User: How does this nanobody (VHH) sit on its target, an IS110 family transposase from Cyanophyceae, possibly just one domain of it?

Target: MARVLGLDIGKDFCVACLLENKPTELRQFYRETKFLEVKPSSKGISKLLELRPDVVVMEPTGTNYQRLWGDRLAEFGVEVWLVHNDRLPSYRASLDLPDKDDAADALALGCYYFDYKDSPKRFVAVRDRTVVRIL

Starting nanobody: QVQLVESGGGLVQAGGSLRLSCAASGYISSTKSMGWYRQAPGKERELVAGIILSEDFIYYADSVKGRFTISRDNAKNTVYLQMNSLKPEDTAVYYCAALRGGGLGSAYWGQGTQVTVSS

A model of the two together, with the target as the first chain:
Amino acid sequence: MARVLGLDIGKDFCVACLLENKPTELRQFYRETKFLEVKPSSKGISKLLELRPDVVVMEPTGTNYQRLWGDRLAEFGVEVWLVHNDRLPSYRASLDLPDKDDAADALALGCYYFDYKDSPKRFVAVRDRTVVRIL
Amino acid sequence: QVQLVESGGGLVQAGGSLRLSCAASGYISSTKSMGWYRQAPGKERELVAGIILSEDFIYYADSVKGRFTISRDNAKNTVYLQMNSLKPEDTAVYYCAALRGGGLGSAYWGQGTQVTVSS
């Protein structure tokens, strides 16, 4: 089973949610889960790595945030999956989770992987960095 | 085309120390990080400690924090793992890996070195 980290990247910190499957009772899972908040530091990256993620799912972001989060996780063997921004709002709305909520956003990104992992057009670049250039 | 050679494994009593070495050769300019992974029989391989070569960012698994120290010698392209206060739970094959910034499928691996900690 893939260990999937939904990662909501903010200005000052990220919120992370680790999933091994899409929860069947999503609102209950949201209420009962302890979401991890981490700052953009070596300590923050280490906390994410301790969850032993196979995959991190995040939105495309600027070069600085990609370097702070995506690239650092990838440098330790985590596959980085980027969700197309144009599809995420309607998907997010369909989940019936609180609006403007970083934890709900992180959970939604993790769920998106399980719903669409076999649909590569839903992602900006399915990550194996050595393969991306060929496509 | 990176070759990795590990050394320094062996049998040690609980509380003892070992120092693992991983010498890298070949086309190392594309390597972004190096790390030590371990695998006990019937278990998944896990990241123990890692270092990003372009920066002084170091990761330790919580189970080894304070006991293990990763370091490097850039002149020799060698990464070390100093393992102190060893526990029977540290028994595993230890692998050195060189990563290029993707998943573990694109990593270069050494052959592994056995570490056995007797109680």

Advisor: All structures and binding effects here are computed, not measured. Numbering runs sequentially along each chain, without an antibody scheme.

The nanobody gathers Leu47, Ile52, Phe57, Tyr59 and Leu99 around the target's helical Phe76, while Lys32 and Ser33 meet the neighbouring Glu75. Its Phe57 and Tyr59 also cover the helical stretch from target Ser42 to Glu50, and its Glu55 forms salt bridges with target Arg67 and Arg72. This design is our initial reference.

User: What does changing the binder's Ser33 to Ile, in CDR1, do?

Advisor: It is predicted to destabilize the complex. Serine packs against target Glu75 and hydrogen-bonds to its backbone. Isoleucine has no hydroxyl to offer, and the variant has no reliable placement.

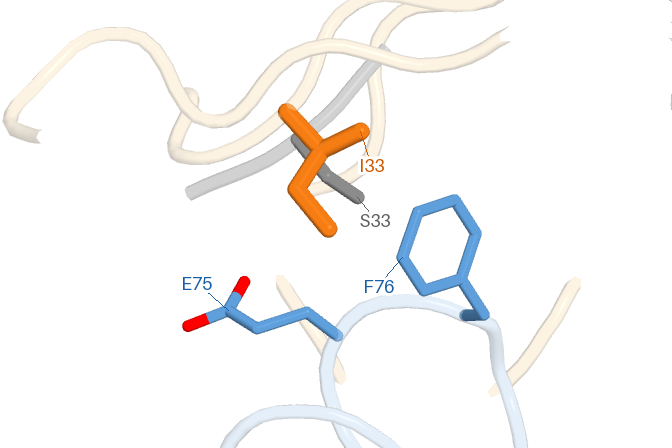
Ser33 to Ile near target Glu75 and Phe76, with the old side chain gray, the new one orange and target residues blue. Only one of the repeated predictions is pictured each time, with dashes for its possible hydrogen bonds; the discussion ignores those that don't recur across predictions.

User: And Ser33 to Lys?

Advisor: The modelled interaction gets weaker. Lysine could in principle pair with the acidic Glu75, but the binding arrangement becomes uncertain. A long side chain probably cannot reproduce serine's close backbone bond.

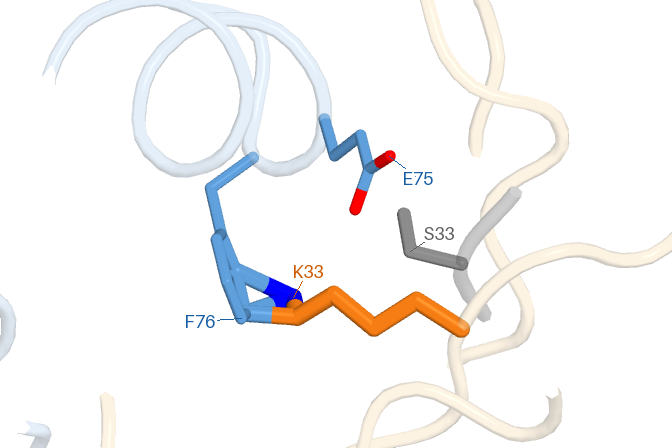
Ser33 to Lys, with target Glu75 and Phe76.

User: What about Ser33 to Gly?

Advisor: This is expected to reduce affinity, with no dependable pose. Glycine removes the side chain that meets Glu75, which suggests that avoiding bulk is not enough here.

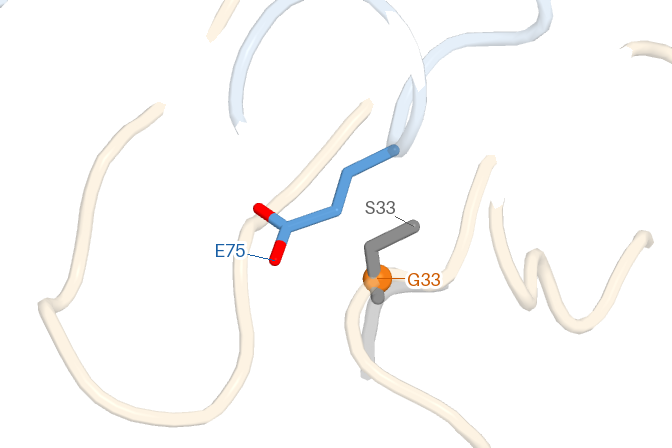
Ser33 to Gly beside target Glu75.

User: How does Thr31 to Ile, also in CDR1, fare?

Advisor: The modelled interface improves, and this variant becomes the reference. Neither residue touches the target consistently, so the contacts do not explain the gain.

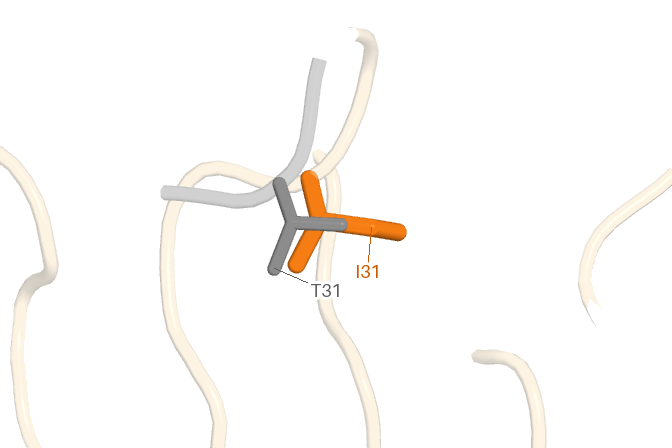
Thr31 to Ile, with no target residue close enough to draw.

User: What happens with Leu99 to Lys in CDR3?

Advisor: It is predicted to destabilize the complex severely. In the reference, leucine only grazes target Ala74, Glu75, Phe76 and Gly77, yet with lysine the nanobody finds no convincing position. A charge may be costly so near the Phe76 ring.

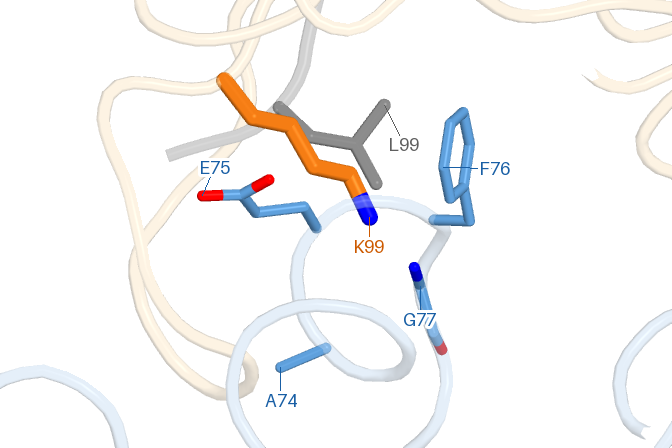
Leu99 to Lys, with target Ala74, Glu75, Phe76 and Gly77.

User: And Leu104 to Val, further along CDR3?

Advisor: The modelled interface deteriorates sharply. Leucine rests on Gly77 in a target loop, where the lack of a side chain allows close packing against backbone. The shorter valine may not reach, though its pose is too uncertain to tell.

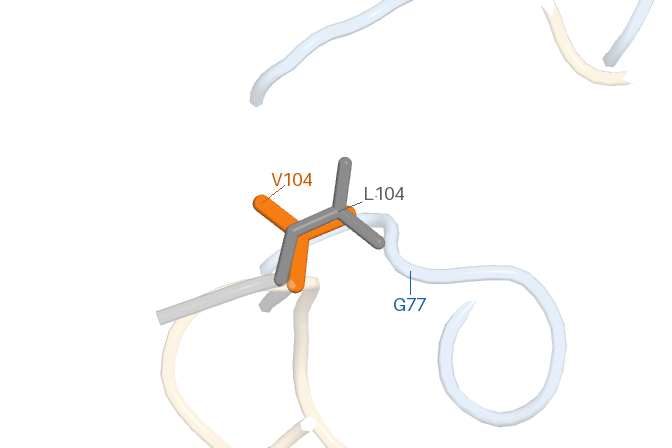
Leu104 to Val beside target Gly77.

User: What does Gly50 to Tyr in CDR2 do?

Advisor: It is expected to hurt badly. Glycine just brushes target Phe76, and the tyrosine variant cannot be placed with confidence. The likely reason is that glycine leaves room for the target's ring, and tyrosine competes for that space.

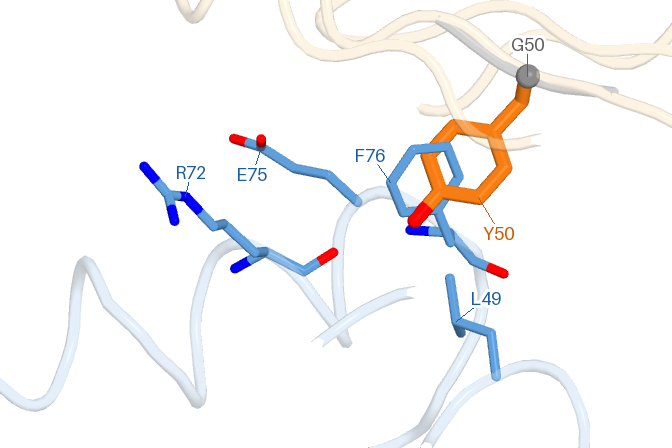
Gly50 to Tyr, with the variant laid onto the reference pose near target Leu49, Arg72, Glu75 and Phe76.

User: How about Leu99 to Tyr?

Advisor: The modelled interaction gets much weaker, and no trustworthy pose replaces leucine's light contact with target Ala74 through Gly77. Tyrosine and lysine are both longer and more polar than leucine, so the position may need a compact, nonpolar side chain.

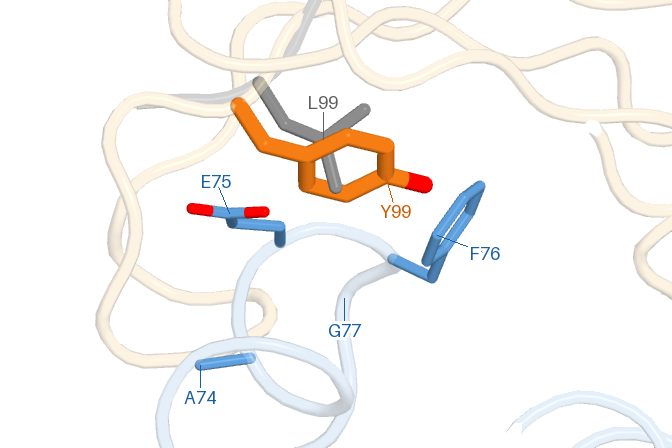
Leu99 to Tyr, with target Ala74, Glu75, Phe76 and Gly77.

User: And Gly102 to Ile in CDR3?

Advisor: A large reduction in affinity is expected, and the placement becomes doubtful. Glycine has no steady target contact to lose, so the contacts leave this unexplained. Isoleucine's branching next to the backbone might strain the loop.

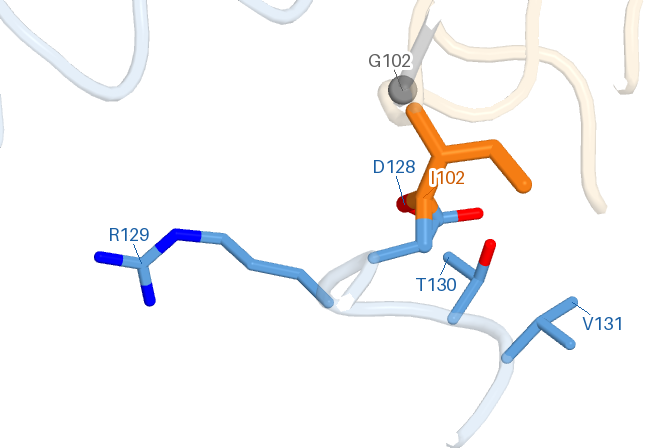
Gly102 to Ile, with target Asp128, Arg129, Thr130 and Val131.

User: What about Leu104 to Phe?

Advisor: This is predicted to destabilize the complex greatly, leaving no clear pose. Both a smaller and a larger hydrophobic residue fall short, so the contact with target Gly77 seems to depend on leucine's shape.

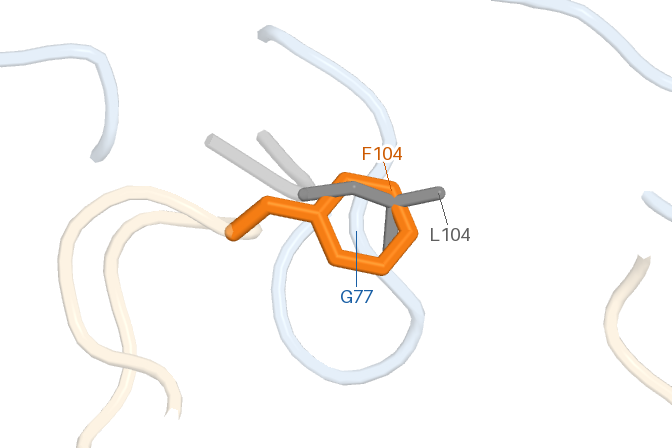
Leu104 to Phe beside target Gly77.

User: What does Ser33 to Ala do?

Advisor: The modelled interface deteriorates. Alanine only skims target Glu75 and Phe76, and the hydrogen bond to the Glu75 backbone disappears. Since alanine is serine without its hydroxyl, that group probably explains why serine outperforms Ile, Lys and Gly too.

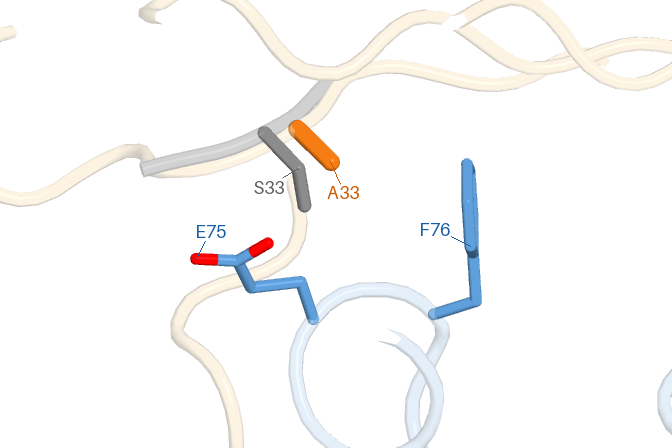
Ser33 to Ala, with target Glu75 and Phe76.

User: And Gly102 to Tyr?

Advisor: It is expected to enhance affinity. Where glycine made no lasting contact, tyrosine packs against target Asp128, and the binder's Gly103 gains a backbone-to-backbone hydrogen bond with target Ala74. Given the isoleucine result, shape seems to matter more than bulk: a ring further from the backbone may reach the target while letting the loop settle. The reference now carries Ile31 and Tyr102.

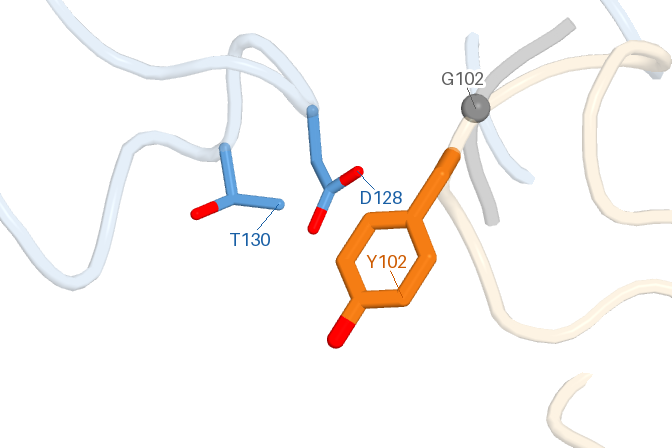
Gly102 to Tyr, with target Asp128 and Thr130.

User: How does Ser54 to Arg in CDR2 fare?

Advisor: Predicted binding is essentially unchanged, so serine stays. Serine only brushes target Arg67. Arginine forms a salt bridge with target Glu75 but brings its positive charge close to Arg67, and the binder's Tyr102 loses its packing on Asp128. These effects may cancel.

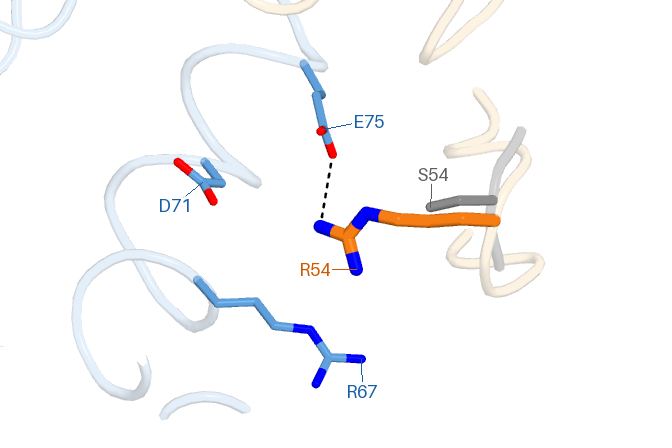
Ser54 to Arg, with target Arg67, Asp71 and Glu75.

User: What about Ser106 to Asp in CDR3?

Advisor: The modelled interaction gets stronger. Serine has no stable target contact, whereas aspartate forms a salt bridge with Arg129 in an arginine-bearing target loop. That charge pairing plausibly accounts for the gain, and Asp106 joins the reference.

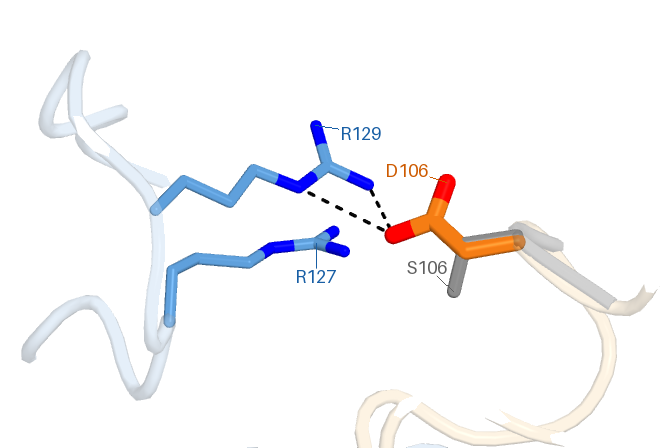
Ser106 to Asp, with target Arg127 and Arg129.

User: And Ser54 to Arg with Asp106 in place?

Advisor: The modelled interface stays about as good, and the reference is kept. Serine now makes no regular contact. Arginine again pairs with target Glu75 and packs against the like-charged Arg67. Meanwhile, the binder's Glu55 lies near the similarly negative Glu75, and its Leu99 loses packing on Phe76. The salt bridge again seems to be offset.

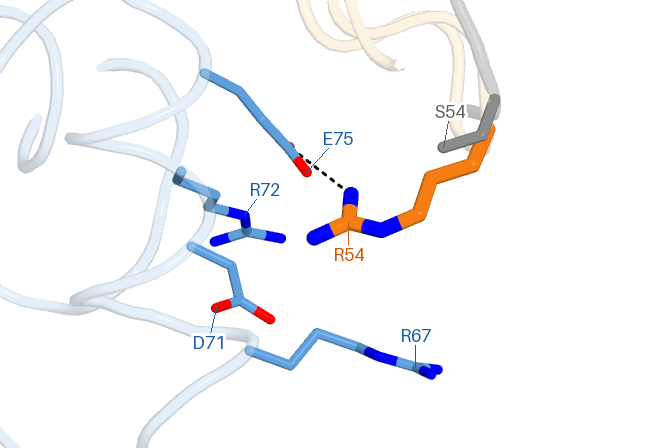
Ser54 to Arg, with target Arg67, Asp71, Arg72 and Glu75.

User: Which design comes out best overall?

Advisor: The one combining Thr31 to Ile, Gly102 to Tyr and Ser106 to Asp. It is predicted to bind far better than the start, with moderate confidence in its interface. In this model, Tyr102 rests on target Arg127 rather than Asp128, so its exact partner is less certain.

Final nanobody: QVQLVESGGGLVQAGGSLRLSCAASGYISSIKSMGWYRQAPGKERELVAGIILSEDFIYYADSVKGRFTISRDNAKNTVYLQMNSLKPEDTAVYYCAALRGYGLGDAYWGQGTQVTVSS

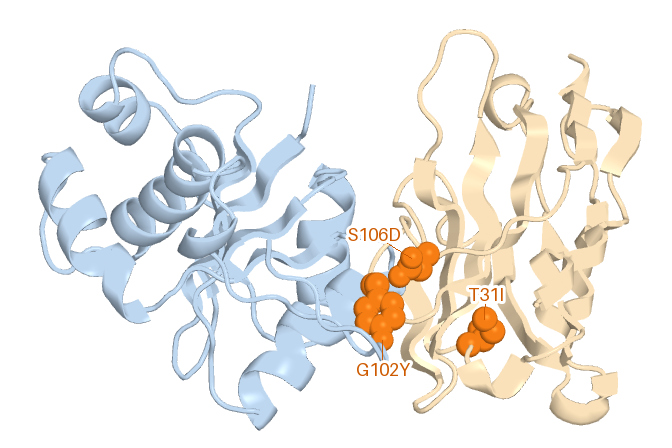
The final complex, with the target pale blue, the binder pale orange and side chains that differ from the start as orange spheres.

User: So what does this target want from a binder?

Advisor: The predictions favor hydrophobic and aromatic side chains around target Phe76, supplied by the binder's Leu47, Ile52, Phe57, Tyr59 and Leu99, with Gly50 apparently leaving room. Of these, only positions 50 and 99 are tested by substitution. They also favor serine at binder position 33 for the Glu75 backbone and leucine at 104 against Gly77.

Around that core, the models favor tyrosine at binder position 102, isoleucine at 31 for reasons unclear, and acidic residues facing target arginines: Asp106 with Arg129 and the untested Glu55 with Arg72.

They argue against losing the Ser33 hydroxyl, tyrosine at 50, lysine or tyrosine at 99, isoleucine at 102 and resizing Leu104. Arginine at 54, between opposite target charges, offers no predicted net gain.